The starting design is a 112-residue nanobody modelled against a bacterial acyl carrier protein, which carries growing chains during fatty acid synthesis.

Target sequence: MTTTEKVCELILELKKKNISPADLKPEALLVDDLNLDSLDFTELMVLAEDAFAIQIPLEDTESLKTIGDAVEYFDKRLAG

Starting nanobody: EVQLVESGGGLVQAGGSLRLSCVASGIGAPSYFRAWYRQPPGNERDWVATILGRKLYYADSVKGRFTVSRDNAKNTLYLQMNSLEPEDTATYYCWDFENDIWGQGTLVTVSS

All structures and binding effects here come from computation rather than measurement. Residues are numbered sequentially along each chain, not by an antibody scheme.

The binder's Phe33 in CDR1 and Phe97 in CDR3 converge on the target's Thr4, Cys8 and Leu24. In CDR2, Leu52 lies against target Glu5 and Cys8, and Lys55 forms a salt bridge with target Glu9. Binder Trp47, Thr50 and Tyr57 gather around target Pro21, while binder Trp95 rests on a target loop at Lys25 and Pro26. This design is the initial reference, and a mutant replaces the reference only by improving on it.

Problem: What does Phe33Met do in the binder's CDR1?

Solution: Predicted affinity is far lower. The phenyl ring sits against target Thr4, Cys8 and Leu24, whereas the mutant cannot be placed reliably on the target. Methionine is also hydrophobic, but its flexible chain may fill this space less well.

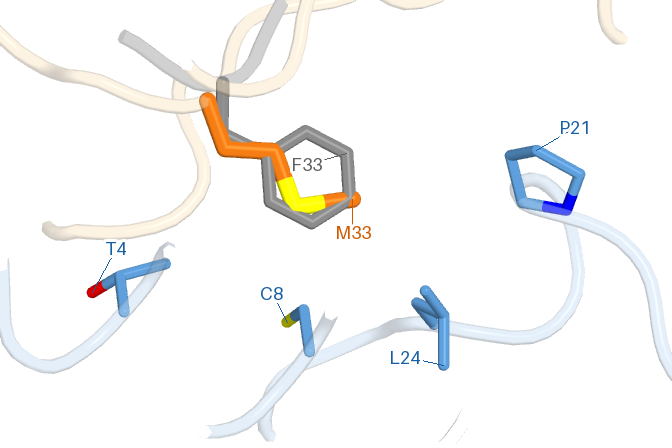
Phe33Met beside target Thr4, Cys8, Pro21 and Leu24, with the old side chain in gray, the new one in orange and target residues in blue. Only one of the repeated predictions is pictured each time, with dashes for its possible hydrogen bonds; a bond that most other predictions lack is treated as absent in the text.

Problem: How does the binder respond to Gly53Asn in CDR2?

Solution: The substitution is predicted to be severely damaging. Gly53 only grazes target Glu5, and the mutant has no dependable bound model, so contacts explain little. The loop may need a backbone shape that favors glycine, or lack room for a side chain.

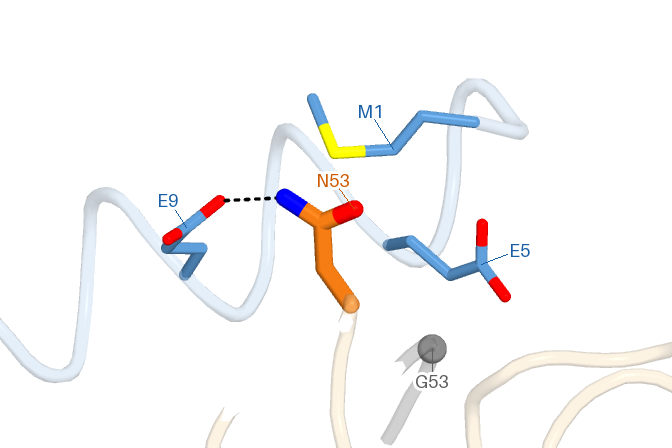
Gly53Asn with the target's Met1, Glu5 and Glu9.

Problem: What follows when Thr50Tyr puts an aromatic ring into CDR2?

Solution: This mutant is a much poorer predicted binder. Threonine rests against target Pro21, and with tyrosine the binding arrangement becomes uncertain. Binder Trp47 and Tyr57 already meet that proline, so another ring plausibly crowds the site.

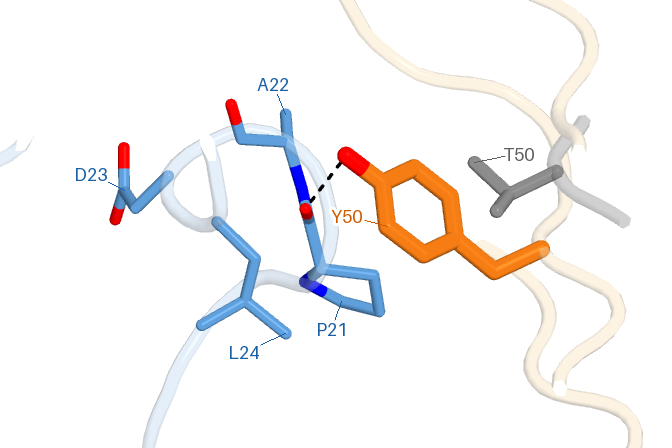
Thr50Tyr near target Pro21, Ala22, Asp23 and Leu24.

Problem: And if Thr50Gly removes that side chain altogether?

Solution: The change is computed to be strongly unfavorable. Glycine has nothing to replace threonine's contact with target Pro21, and no trustworthy complex emerges. A gap at the interface or a looser backbone could be responsible.

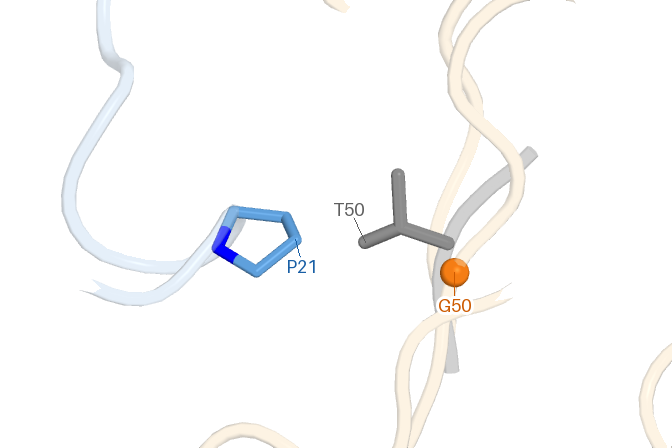
Thr50Gly next to the target's Pro21.

Problem: How does Leu52His, in CDR2, compare with the reference?

Solution: Predicted binding is sharply reduced. Leucine lies along a target helix at Glu5 and Cys8, but where the histidine mutant sits is unclear. A flat, polar ring is probably a poor substitute for branched hydrocarbon on this surface.

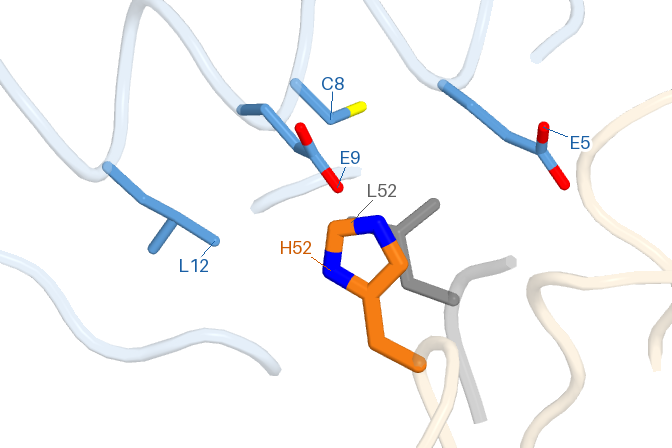
Leu52His alongside target Glu5, Cys8, Glu9 and Leu12.

Problem: What is the effect of Phe33Val, a small branched side chain in CDR1?

Solution: Predicted affinity is lower, though the drop is milder than with methionine. Valine may be too short to span target Thr4, Cys8 and Leu24 as phenylalanine does, but the mutant's placement is too uncertain to tell.

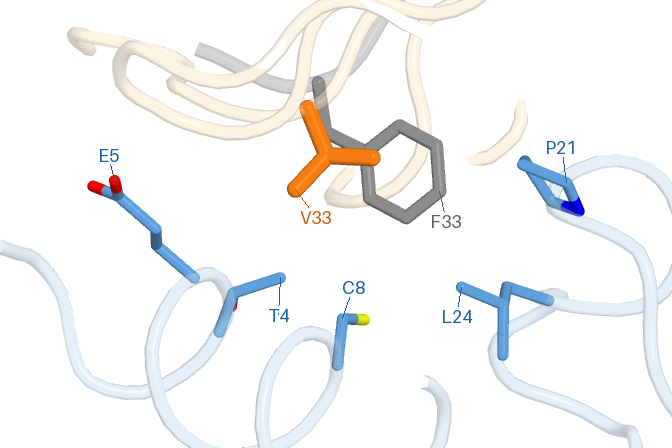
Phe33Val among target Thr4, Glu5, Cys8, Pro21 and Leu24.

Problem: What happens when Tyr32Ser trades a CDR1 ring for a short polar side chain?

Solution: The substitution is predicted to be advantageous, and Ser32 enters the reference. Tyrosine simply leans on target Thr2 and Glu5. Serine hydrogen-bonds to both while staying in contact with Glu5, which suggests that its hydroxyl, held closer to the backbone, is better placed for these polar partners.

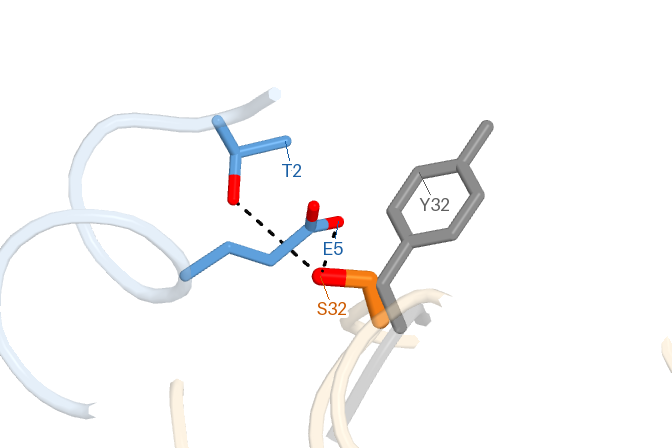
Tyr32Ser with target Thr2 and Glu5.

Problem: With Ser32 in place, what does Asp100Asn do in CDR3?

Solution: Predicted binding is improved, and this mutant becomes the reference. Aspartate touches target Pro26 but holds its negative charge near target Glu27. Asparagine, similar in size and neutral, keeps the proline contact and hydrogen-bonds to Glu27. A likely repulsion thus gives way to an attraction with little change in shape.

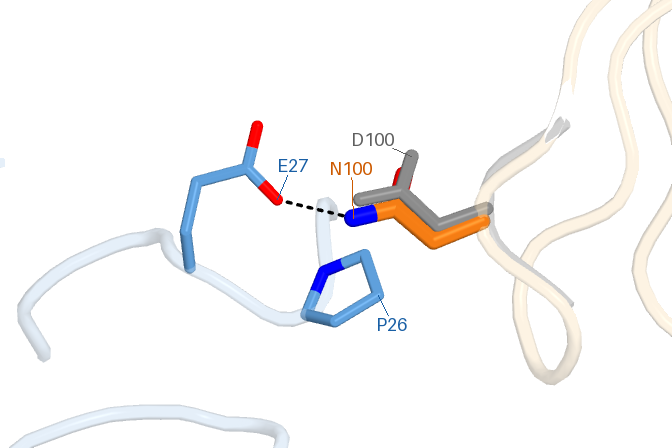
Asp100Asn beside target Pro26 and Glu27.

Problem: How does Tyr57Val in CDR2 fare against this reference?

Solution: It gives a far poorer predicted binder. Tyrosine reaches both Leu12 and Pro21 of the target, while valine reaches only Pro21. The binder's framework Trp47 also loses its contact with Pro21, so shortening one side chain appears to loosen the surrounding cluster.

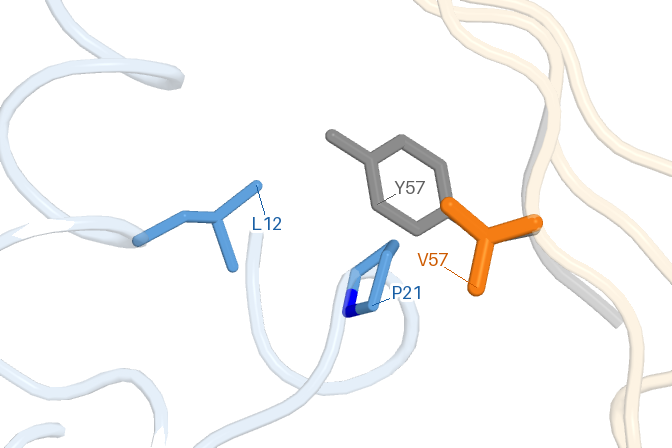
Tyr57Val with the target's Leu12 and Pro21.

Problem: What comes of Leu52Gly in CDR2?

Solution: Predicted affinity falls steeply. In the current reference, leucine touches target Glu9 as well as Glu5 and Cys8. The glycine mutant has no well-defined position on the target, probably because nothing is left to cover that helix face.

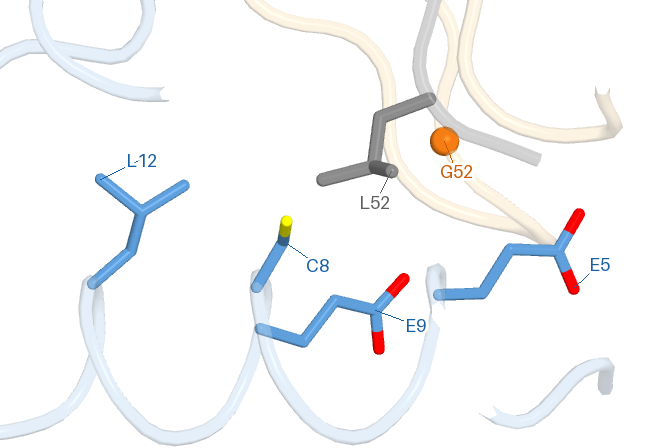
Leu52Gly near target Glu5, Cys8, Glu9 and Leu12.

Problem: Where does Phe33Ile, in CDR1, stand relative to the reference?

Solution: It is computed to be highly unfavorable. Isoleucine retains the contacts with target Thr4 and Cys8 but loses Leu24. Like valine, it branches right beside the backbone, which may put its bulk in an unhelpful place, although the contacts do not explain why its penalty is the larger.

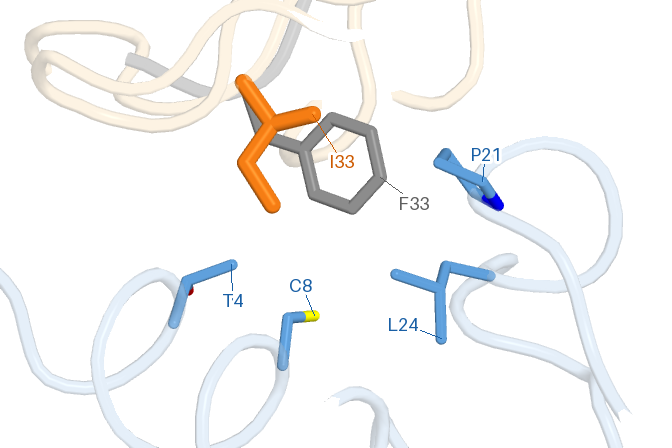
Phe33Ile with target Thr4, Cys8, Pro21 and Leu24.

Problem: What if Thr50Arg brings a positive charge into CDR2?

Solution: Predicted binding is greatly reduced. The compact threonine meets target Pro21, whereas arginine yields no convincing bound arrangement. Taken with tyrosine and glycine, this suggests a space suited to a small side chain, with little room for a long, charged one.

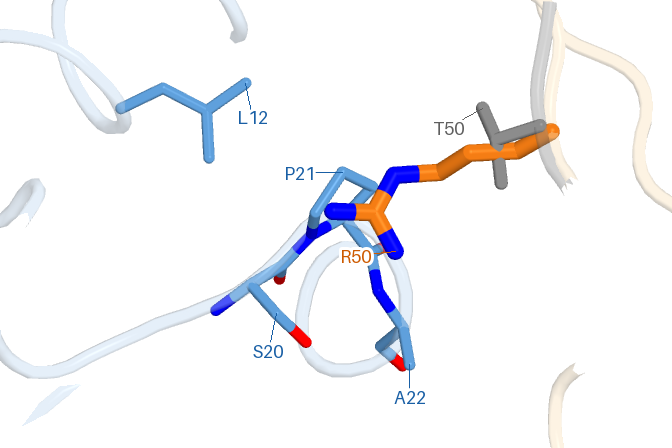
Thr50Arg, with the mutant superimposed on the reference's pose, near target Leu12, Ser20, Pro21 and Ala22.

Problem: Glu98Asp shortens a CDR3 side chain by one carbon. What is the result?

Solution: Predicted affinity is higher, and Asp98 joins Ser32 and Asn100 in the reference. Glutamate both hydrogen-bonds to target Thr4 and rests against it, while aspartate keeps only the hydrogen bond. The contacts alone do not account for the gain. Perhaps the shorter chain gives up less freedom of motion in making that bond.

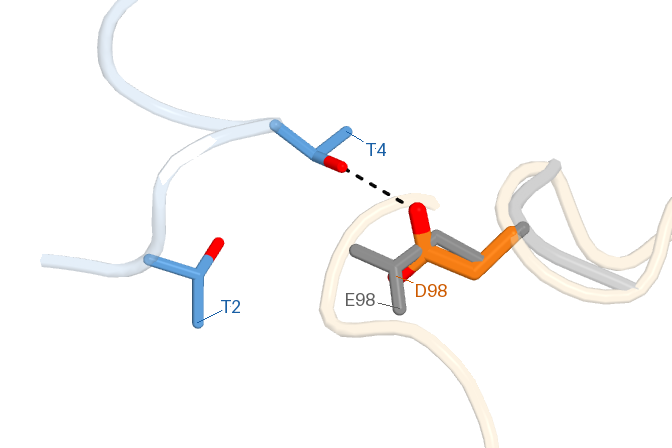
Glu98Asp beside the target's Thr2 and Thr4.

Problem: How does the updated reference respond to Phe33Leu in CDR1?

Solution: The substitution is predicted to be tolerated, with binding about unchanged, so Phe33 stays. Leucine meets target Thr4, Cys8 and Leu24 just as phenylalanine does, although binder Ser32 loses its hydrogen bond to target Glu5. Leucine and phenylalanine both branch one carbon farther out than valine or isoleucine, while methionine is unbranched, so shape seems to matter more here than aromaticity.

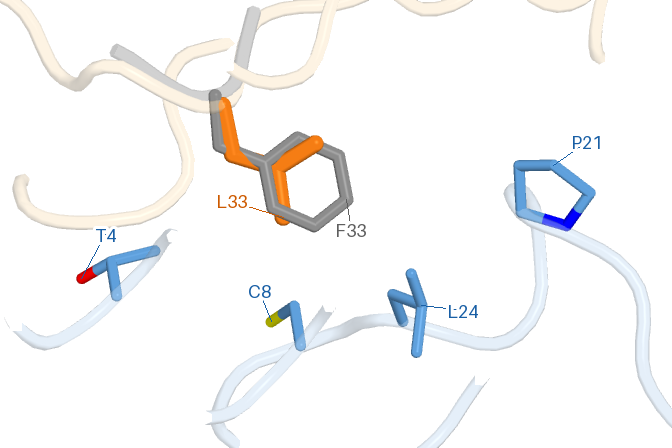
Phe33Leu among target Thr4, Cys8, Pro21 and Leu24.

Problem: What does Leu52Ala do, leaving a methyl group at this CDR2 position?

Solution: It is predicted to be very damaging. Where leucine covers target Glu5, Cys8 and Glu9, alanine merely brushes Glu5. The backbone of binder Gly53 gains a hydrogen bond to Glu5, but this apparently cannot make up for the lost packing.

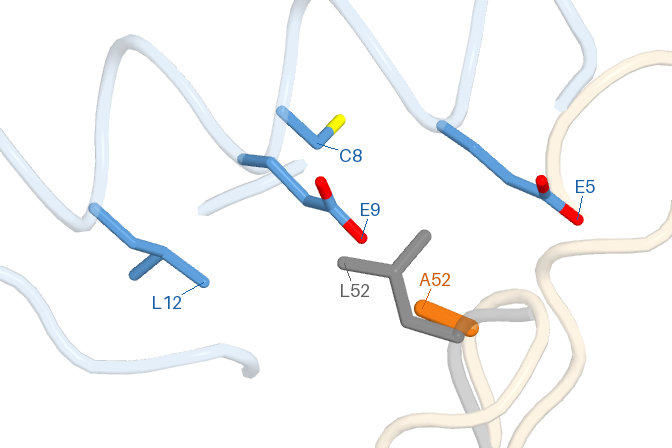
Leu52Ala with target Glu5, Cys8, Glu9 and Leu12.

Problem: How does Gly53Pro, one residue along in CDR2, affect the design?

Solution: The mutant is a much poorer predicted binder. Glycine has only a glancing contact with target Glu5, and the proline version cannot be positioned with confidence. Proline restricts the backbone severely, so this result, like that for asparagine, is consistent with a loop that needs glycine's freedom or small size.

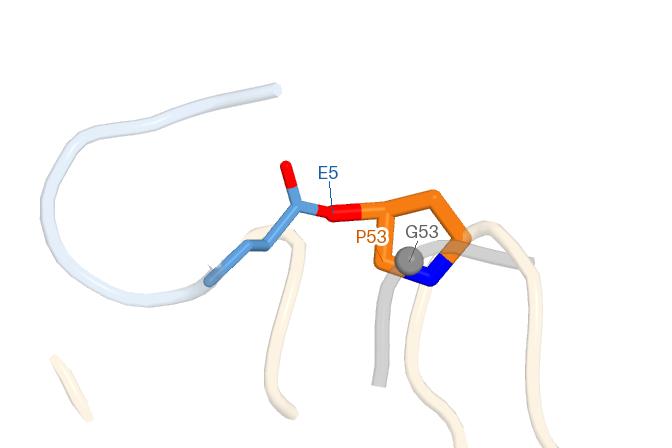
Gly53Pro next to target Glu5.

Problem: What happens when Phe97Tyr adds a hydroxyl to a CDR3 ring?

Solution: The addition is computed to be strongly unfavorable. Phenylalanine nestles among target Thr4, Cys8, Leu24, Lys25, Pro26 and Ile67. Tyrosine keeps all of these except Cys8, and binder Ser32 loses its hydrogen bond to target Thr2. The hydroxyl is probably hard to bury in this largely nonpolar pocket and may nudge the binder out of position.

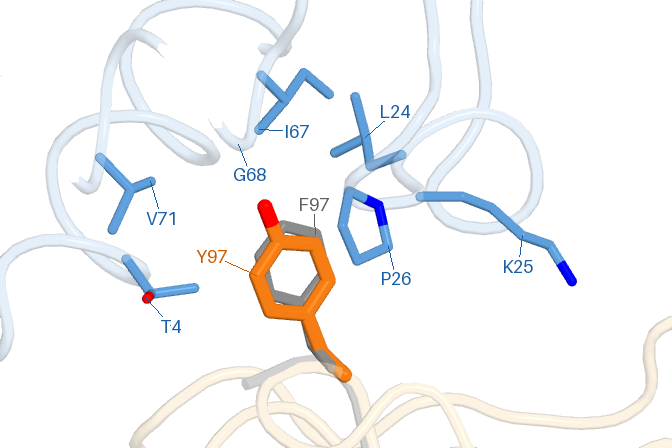
Phe97Tyr amid target Thr4, Leu24, Lys25, Pro26, Ile67, Gly68 and Val71.

The best design of the series is Tyr32Ser/Glu98Asp/Asp100Asn, a far better predicted binder than the start, with a confidently modelled interface.

Its sequence is: EVQLVESGGGLVQAGGSLRLSCVASGIGAPSSFRAWYRQPPGNERDWVATILGRKLYYADSVKGRFTVSRDNAKNTLYLQMNSLEPEDTATYYCWDFDNNIWGQGTLVTVSS

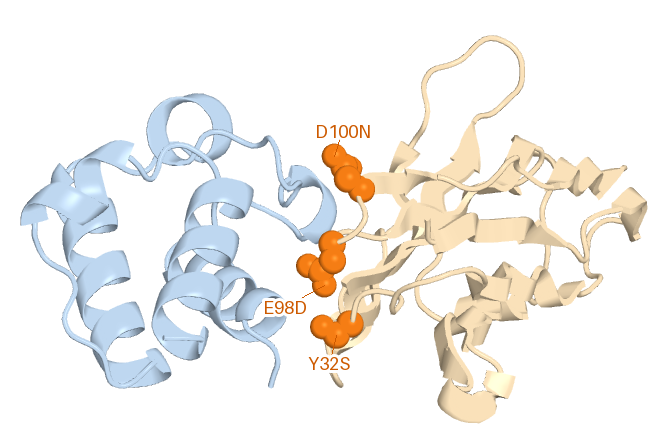
The whole final complex, with the target in pale blue, the binder in pale orange and the side chains of Tyr32Ser/Glu98Asp/Asp100Asn as orange spheres.

Against this target, the predictions favor a closely fitted hydrophobic center. Binder position 97 prefers phenylalanine to tyrosine in the pocket lined by target Cys8, Leu24 and Ile67. Position 33 takes phenylalanine or leucine, both of which span target Thr4, Cys8 and Leu24. In CDR2, the favored residues are Leu52 along the target helix, Gly53 beside it, and a compact Thr50 and a large Tyr57 joining Trp47 around target Pro21. The final model lacks Tyr57's contact with target Leu12 and Lys55's salt bridge to target Glu9, so neither appears essential.

Around that center, the predictions favor short polar side chains matched to their partners: Ser32 for target Thr2 and Glu5, Asp98 for target Thr4, and neutral Asn100 for target Glu27. They argue against a negative charge at binder position 100, methionine or branching next to the backbone at 33, a bulky or absent side chain at 50, a smaller or polar one at 52, replacing Gly53, and shrinking Tyr57.